# A helix and a strand against a TonB domain

A methionine sits on a helix of the TonB C-terminal domain-containing protein from Gluconobacter wancherniae, offering a binder a flexible, greasy surface beside an open strand edge. That site was the target for a 66-residue minibinder. Every structure and binding effect described here was computed, and none was measured.

Target sequence: MLLRRTFAFLVMSMFLSAGSAYCAPIVATLDEHHRTRLFFPPAEAVARQDGSAHLACNISEAGTATKCNVTKSSAPDFGLAALQMVMTSHFLPAYDNGKPVASTWEETINFHLFHAPSTMPLLDHSHTIKPRYPLEALRNGTQGSFHVTCTVSIAGAARDCVASDGPDTLRQATLAYFTLARYLPALQNGEPVEAQFHGTLNWSTGKEENNGFE

Starting binder: KKEKYTNIINKNSALYQSLLELIKSFTGKKASVKFIVLQGNKKFTLKVTIKQLKDGKFTLTMEKVE

Modelled complex:
């Protein structure tokens, strides 16, 4: 669900920049930039069964799920995957009068095995060490962005990684990160297949302030 | 039933697998278990409760506890 809850009931003017008032308060929403990965349950992937889970959660003013229950799921393991993701994810909290408040959040989490061409290889953040800034690059203020392509095996291991051009110290650190990372393999008709992973890694020194960034 | 068992979990896939095993081994009307989760620099305890409903359905609840 997108954070944009725009009820454009503006009667003052179509293009007033001066404070369109929306009646609805800001509600808690899952922070898509800081959520953990949703795993498709392996048993359901083998059975080629899509599914869903309905969750009801308490969200603190700090943006964490404090208590969640599965109100309905198409199978128990879809409920578990949804709970595990939500309880380890960040939320944008609800606001009342400009202050964050505790609230409830209720959503349906959908699991689609064949939404796109099957699935793509996905980086498994829970089994991957975060990249470390090379000391020389950090000391020199060297920054860069890289696009990486790797072949991901059916076991979720990368090989033959290639990175776009850029400062060599950062390029080598980028290749090391994606080569040593763990992946969820691509699925085709519910079965693991070898496929290409595409990723991006940005290096910033923090002196540019966007290191809060992530 | 003993609820003093504590798993230390520092990986999301290990948490998921532990929860699956709990469901597969669940045979009573209600069970709960606590997991200590390490996520980056954060540490929290999850209490997981499974209750059997009529018709063979289950409810699942997770709560962060101290």
């Amino acid at each position: 669900m997108l954070l944009r809850r725009t009820f454009a009931f503006l009667v003052m003017s179509m293009f007033l920049s001066a404070g369109s008032a929306y009646c609805a308060p800001i509600v808690a929403t899952l922070d898509e930039h800081h959520r953990t990965r949703l795993f498709f349950p392996p048993a359901e992937a083998v059975a080629r069964q899509d599914g869903s889970a309905h969750l009801a959660c308490n969200i603190s003013e700090a943006g964490t799920a404090t208590k969640c229950n599965v109100t309905k799921s198409s199978a128990p393991d879809f409920g578990l995957a949804a709970l595990q993701m939500v309880m380890t994810s960040h939320f944008l909290p609800a606001y009342d009068n400009g202050k964050p408040v505790a609230s409830t959040w209720e959503e349906t989490i959908n699991f689609h095995l064949f939404h796109a061409p099957s699935t793509m290889p996905l980086l498994d953040h829970s089994h991957t060490i975060k990249p470390r800034y090379p000391l020389e690059a950090l000391r020199n203020g060297t920054q860069g962005s890289f696009h990486v392509t790797c072949t991901v095996s059916i076991a979720g291991a990368a090989r033959d990684c290639v990175a776009s051009d850029g400062p060599d110290t950062l390029r080598q650190a980028t290749l090391a990160y994606f080569t040593l990372a763990r992946y969820l393999p691509a699925l085709q008709n519910g079965e693991p297949v070898e496929a290409q992973f595409h990723g991006t890694l940005n290096w910033s020194t923090g002196k540019e302030e966007n290191n809060g960034f992530e | 039933k003993k609820e003093k068992y504590t798993n230390i979990i520092n990986k999301n896939s290990a948490l998921y697998q532990s929860l699956l095993e709990l469901i597969k081994s669940f045979t009573g009307k209600k069970a709960s278990v606590k997991f200590i989760v390490l996520q980056g620099n954060k540490k929290f305890t999850l209490k997981v409760t499974i209750k059997q409903l009529k018709d063979g359905k289950f409810t699942l609840t997770m709560e962060k506890v101290e």

At the start, the binder's first helix lay against target Phe39, Leu80 and Gln84. Its fourth strand paired with the target backbone at Thr66, Cys68 and Val70, while binder Leu46, Met62 and Lys64 gathered around that methionine, Met87. In each round, a script edited the best design so far, called the template.

## The helix face and the third strand

Round 1 combined p.Tyr16Leu and p.Lys42Glu. Binder Tyr16 had rested on target Pro41, Leu80 and Ala81, while Lys42 had no regular partner. Provided both edits were present, the binder's hold was predicted to tighten. Leu16 met target Phe39, Leu80 and Ala81, and Glu42 hydrogen-bonded to target His90, although binder Leu20 lost target Leu80. A better nonpolar fit or the new bond may have helped. Both edits entered the template.

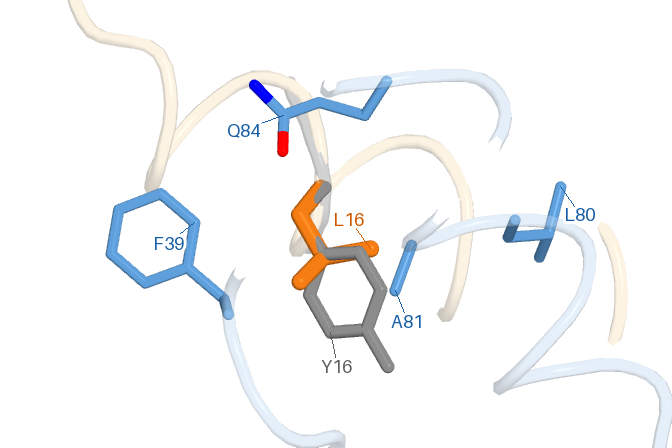
The p.Tyr16Leu edit, with the old side chain gray, the new one orange, and target Phe39, Leu80, Ala81 and Gln84 blue. Here and below, any dashes link polar atoms that lie close in one sampled model; the discussion ignores those that don't recur across predictions.

Round 2 tried p.Asn12Ile and p.Leu16Val. Binder Asn12 had grazed target Thr36, Phe39, Gln84 and Thr88, and Leu16 had covered target Phe39, Leu80 and Ala81. Engineered into the template, the pair loosened predicted binding. Both new side chains touched target Phe39 and Gln84, but position 16 lost Leu80 and Ala81, perhaps because valine was too short.

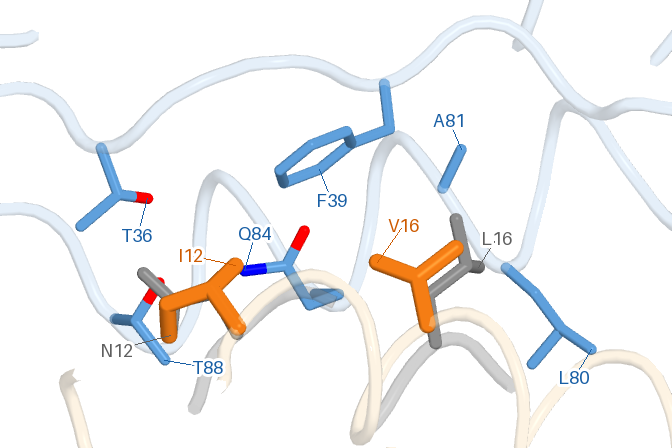
The p.Asn12Ile and p.Leu16Val edits beside target Phe39, Leu80, Ala81 and Gln84.

Round 3 paired p.Leu16Phe with p.Phe44Val, replacing that same leucine and a ring that had brushed target Met87 and Thr88. With these edits, the modelled grip was far worse. Phe16 kept the leucine's partners, but Val44 made no lasting contact and binder Leu15 left target Gln84. Extra bulk on the helix or lost bulk on the strand could have been responsible.

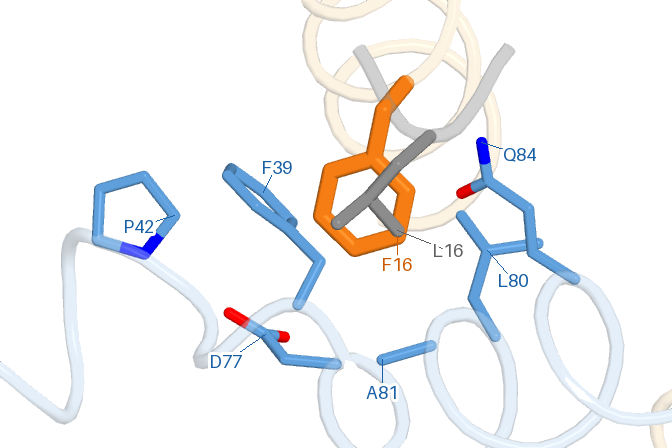
The p.Leu16Phe edit among target Phe39, Leu80 and Ala81.

## Along the helix and the paired strand

Round 4 introduced p.Asn7His and p.Asn12Asp. Binder Asn7 had no steady contact, and Asn12 had only light ones, including target Gln84. The pair was about neutral for predicted binding and was not kept. His7 stayed unengaged, while a shifted pose put Asp12 on target Thr36 and binder Leu16 against target Gln84 and Met120.

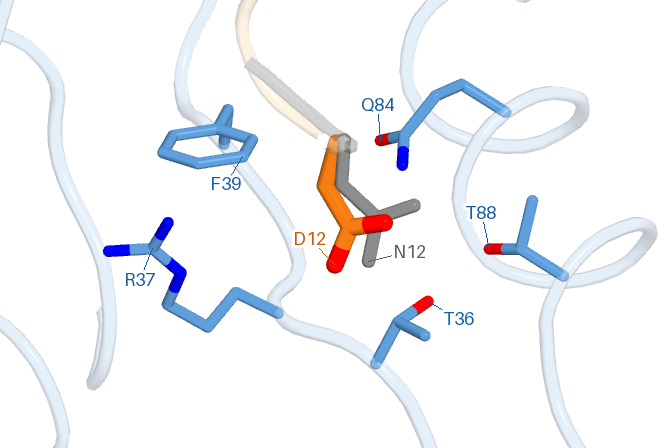
The p.Asn12Asp edit near target Thr36, Phe39 and Gln84.

Round 5 brought p.Lys1Trp and p.Leu20Phe. Binder Lys1 had been free of the target, and Leu20 had leaned on target Asp77. With both present, the hold was expected to stay about level, so the template stood. As the binder shifted, Trp1 reached target Phe213, and Phe20 spread over target Pro41, Pro42, Asp77, Leu80 and Leu122. The broader contact brought no clear benefit.

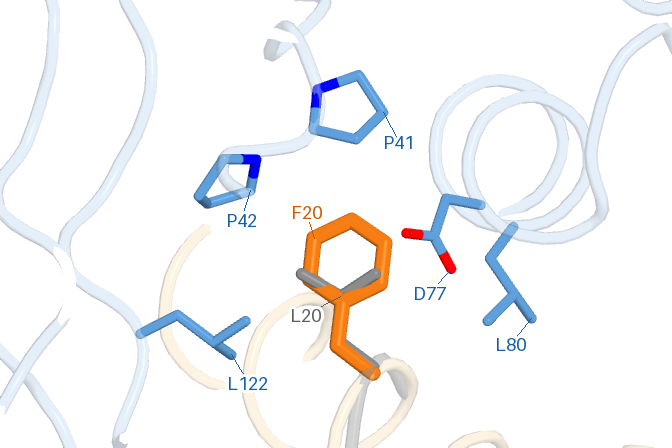
The p.Leu20Phe edit with target Pro41, Pro42, Asp77, Leu80 and Leu122.

Round 6 tested p.Asn12Lys and p.Met62Trp. Binder Asn12 had been lightly engaged, whereas Met62 had paired its backbone with target Cys68 and laid its side chain on target Leu83 and Met87. Built into the template, the edits sharply weakened predicted binding. No reliable pose emerged. A rigid indole may not have fitted where methionine could bend, though the lysine could also have contributed.

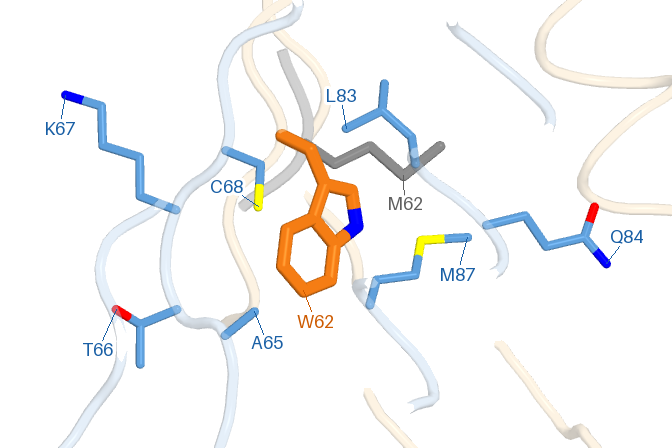
The p.Met62Trp edit beside target Cys68, Leu83 and Met87.

Round 7 made p.Leu19Met and p.Lys64Arg. Binder Leu19 had touched target Leu80, and Lys64 had hydrogen-bonded to the backbone of target Thr66 and Met87. With these edits, the binder was predicted to grip better. In an adjusted pose, Met19 spanned target Leu80 and Gln84. Arg64 left Met87 but kept the Thr66 bond and settled against target Thr64 and Thr66. The longer reach of either side chain may have helped, and both were carried forward.

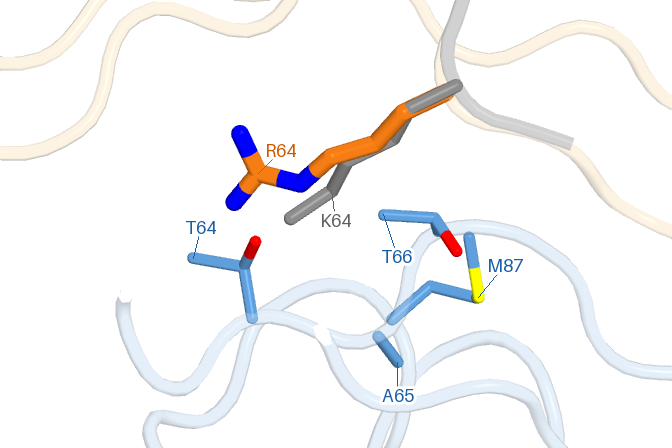
The p.Lys64Arg edit alongside target Thr64, Ala65, Thr66 and Met87.

## The first strand and the helix's polar residues

Round 8 made a single edit, p.Ile9Tyr, at a position with no sustained target contact. It was favorable for predicted binding and joined the template. Tyr9 did not engage the target either, but the pose moved. Binder Asn12 gained a hydrogen bond to target Gln84, binder Ile23 reached target Pro76, and binder Glu42 lost its bond to target His90. The benefit was presumably indirect.

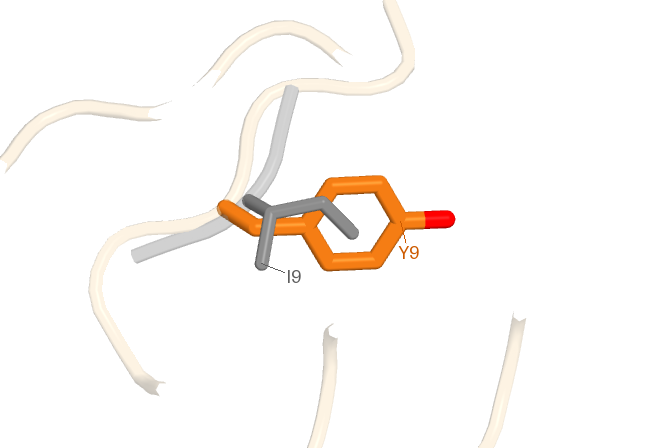
The p.Ile9Tyr edit, with no target residue near enough to show.

Round 9 combined p.Ser13Asn and p.Glu21Tyr. Binder Ser13 had touched target Phe39 and hydrogen-bonded to target His198, while Glu21 had skimmed target Thr200. Provided both edits were present, the computed hold loosened greatly. Asn13 only grazed Phe39, Tyr21 found no partner, and the bonds to target His198 and Gln84 disappeared, although the His90 bond returned. Serine's small size may have suited this spot.

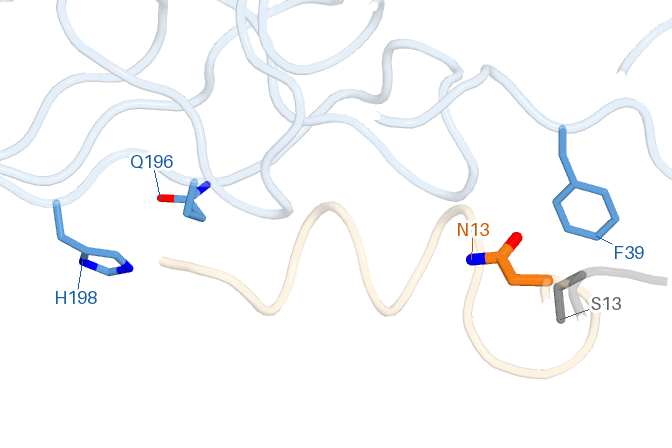
The p.Ser13Asn edit near target Phe39, Gln196 and His198.

Round 10 tried p.Asn12Thr and p.Ser18Glu. Binder Asn12 had bonded to target Gln84, and Ser18 had no regular partner. Engineered into the template, they made predicted binding much weaker. The binder shifted, leaving Thr12 on target Thr36 and Glu18 just brushing target Phe213. Threonine probably could not reproduce the amide's bonding geometry.

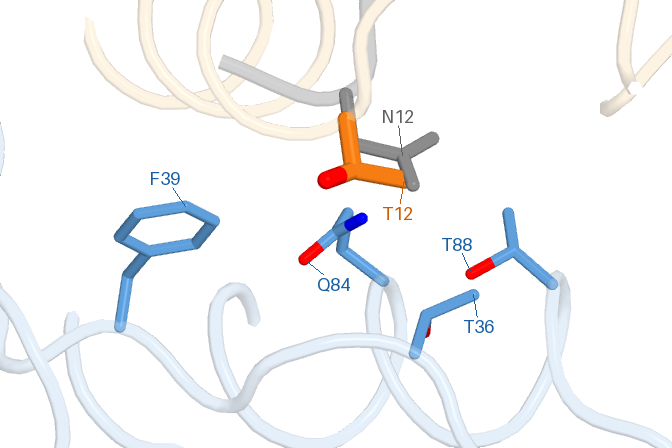
The p.Asn12Thr edit among target Thr36, Phe39, Gln84 and Thr88.

## The nonpolar center

Round 11 paired p.Leu16Ile with p.Leu46Gln. Binder Leu16 by now touched target Phe39, Leu80, Ala81, Gln84 and Met120, and Leu46 sat on target Met87. With these edits, the modelled grip was far poorer. In a shifted pose, Ile16 kept only Phe39 and Gln84, and Gln46 scarcely reached Met87. Branching near the backbone at one position, or polarity at the other, may have spoiled the packing.

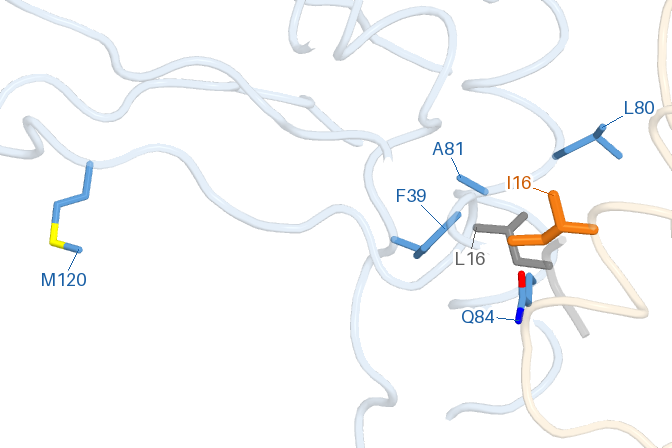
The p.Leu16Ile edit with target Phe39, Leu80, Ala81, Gln84 and Met120.

Round 12 introduced p.Leu16Asn and p.Leu22Met, replacing the same central leucine and another that had rested on target Phe213. The pair was strongly unfavorable for predicted binding. The pose moved, Asn16 made only a backbone hydrogen bond to target Gln84, and Met22 lost contact. A polar amide was likely a poor match for the greasy patch.

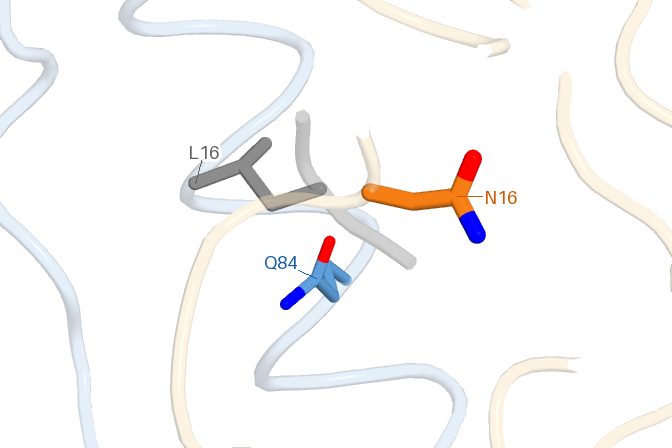
The p.Leu16Asn edit beside target Gln84.

Round 13 put p.Leu16Phe together with p.Met62Trp. The leucine had covered the patch around target Leu80, and the methionine had covered target Leu83 and Met87. With both present, the hold was predicted to slacken severely. The binder could not be placed with confidence, so crowding by the larger rings remained only a plausible explanation.

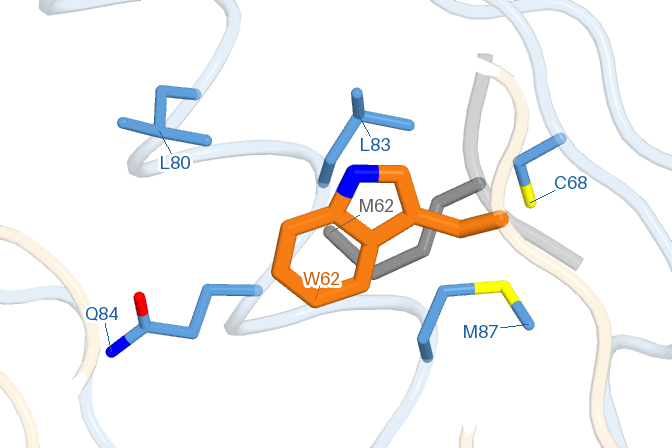
The p.Met62Trp edit near target Cys68, Leu80, Leu83 and Met87.

Round 14 tested p.Met62Trp with p.Arg64Lys. Binder Met62 had lain on target Leu83 and Met87, and Arg64 on target Thr64 and Thr66. Added to the template, the edits greatly reduced computed binding, again without a dependable pose. Because earlier designs had docked with Lys64, suspicion fell mainly on the tryptophan.

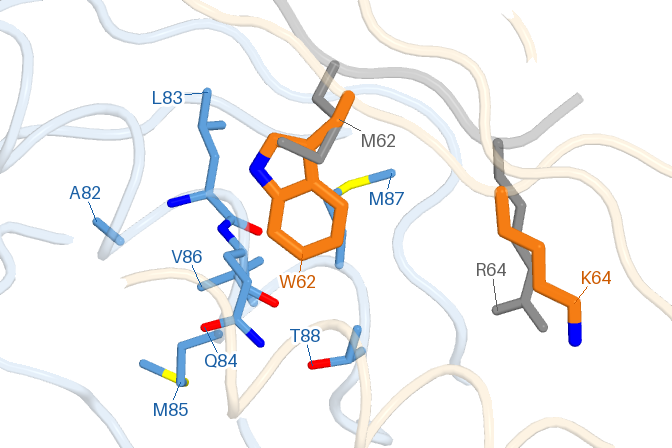
The p.Met62Trp and p.Arg64Lys edits laid onto the earlier pose, with target Leu83, Gln84 and Met87.

## The loops and neighboring positions

Round 15 made p.Lys11Gln and p.Glu42Ser, where the old residues had grazed target His198 and His90, respectively. With these edits, the binder was predicted to grip about the same, and the template stayed. The pose shifted, Gln11 hydrogen-bonded to His198, and Ser42 had no partner. The effects may have cancelled, or both may have been small.

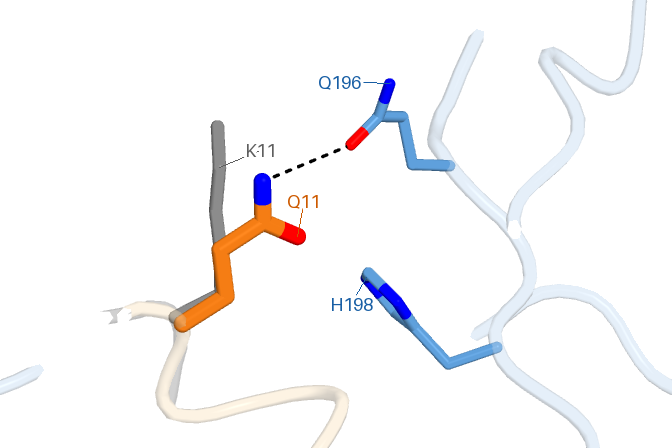
The p.Lys11Gln edit beside target Gln196 and His198.

Round 16 combined p.Asn12Thr and p.Thr27Leu. Binder Asn12 had bonded to target Gln84, and Thr27 had skimmed target Asn211. The pair was unfavorable for predicted binding. Leu27 made no lasting contact, and Thr12 again traded Gln84 for target Thr36, supporting the idea that the asparagine's bond was useful in this template.

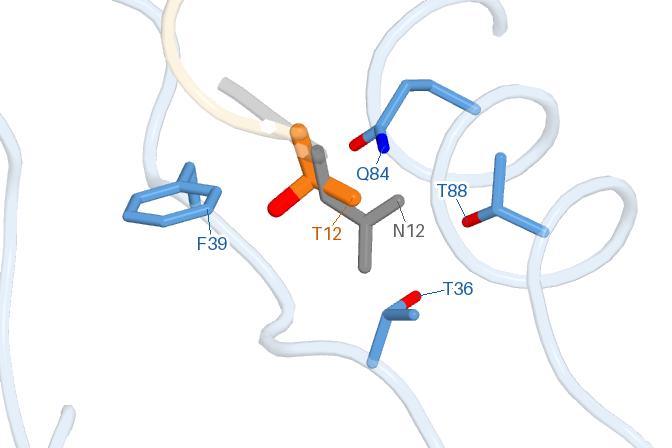
The p.Asn12Thr edit near target Thr36, Phe39, Gln84 and Thr88.

Round 17 tried p.Leu15Lys and p.Glu63Asp. Binder Leu15 had pressed on target Gln84, and Glu63 on target Lys67. Provided both edits were present, the modelled hold was much looser. Asp63 retained Lys67, but Lys15 disengaged, and in the shifted pose binder Asn12 lost target Gln84 and binder Leu16 lost target Phe39. That pattern suggested the trouble lay in the helix.

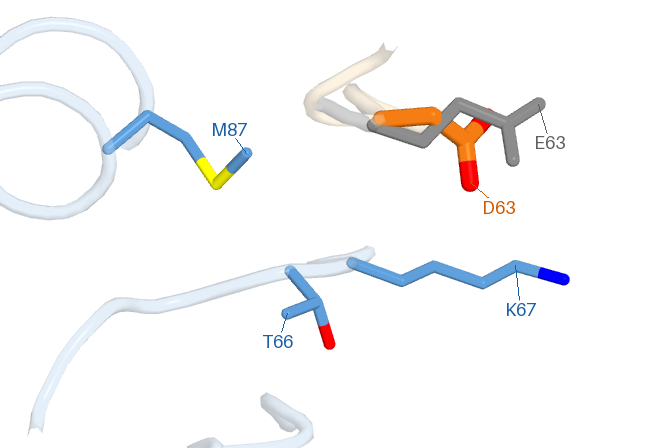
The p.Glu63Asp edit alongside target Thr66, Lys67 and Met87.

Round 18 paired p.Ala14Leu with p.Met62Trp. Binder Ala14 had touched target His198, and Met62 had rested on target Leu83 and Met87. Engineered into the template, the edits weakened predicted binding drastically. As in every design carrying Trp62, the pose was unresolved, which fitted a shortage of room there, although that edit was never tested alone.

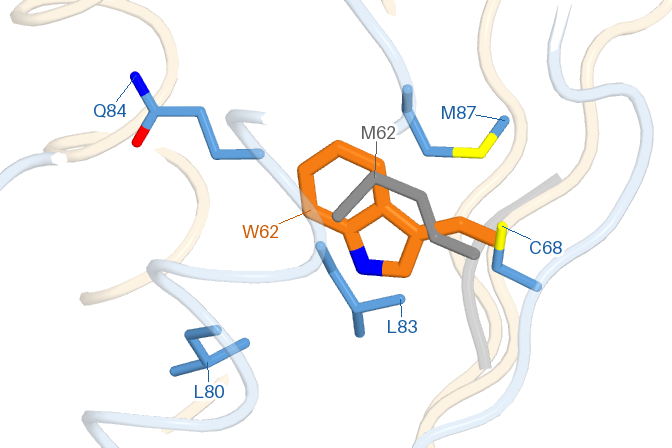
The p.Met62Trp edit among target Cys68, Leu83, Gln84 and Met87.

## The whole interface

The best design came from round 8 and was predicted to bind far better than the start, with a confidently modelled interface. It carried p.Ile9Tyr, p.Tyr16Leu, p.Leu19Met, p.Lys42Glu and p.Lys64Arg.

Final binder: KKEKYTNIYNKNSALLQSMLELIKSFTGKKASVKFIVLQGNEKFTLKVTIKQLKDGKFTLTMERVE

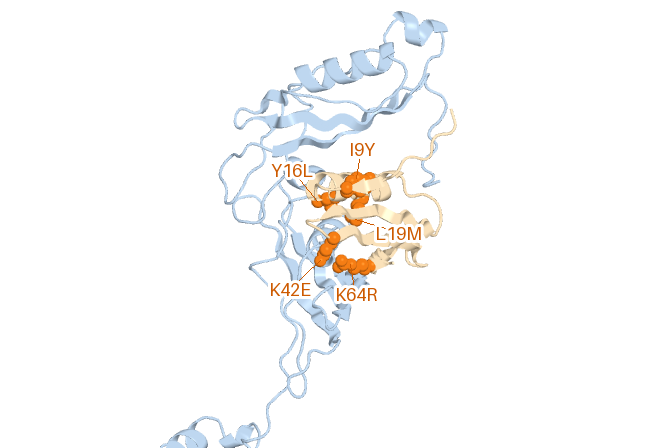
The final complex, with the target pale blue, the binder pale orange and the changed side chains as orange spheres.

The predictions favored a binder helix with medium-sized nonpolar side chains facing target Phe39, Leu80 and Gln84: Leu16 at the center, supported by Leu15 and Met19. Designs with aromatic, beta-branched or polar residues at position 16 all fared worse, though each carried a second edit. Nearby, the models preferred small polar residues, with binder Asn12 bonding to target Gln84 and binder Ser13 to target His198.

Along the sheet, they favored backbone pairing through binder positions 60, 62 and 64, with slender Met62 and nonpolar Leu46 against target Met87. Arg64 was favored together with Met19, and Tyr9 helped without a steady target contact of its own. The changes to avoid, as far as paired edits could show, were tryptophan at binder position 62, polar replacements for the leucines at 15, 16 and 46, and edits that cost the helix its hydrogen bonds to the target.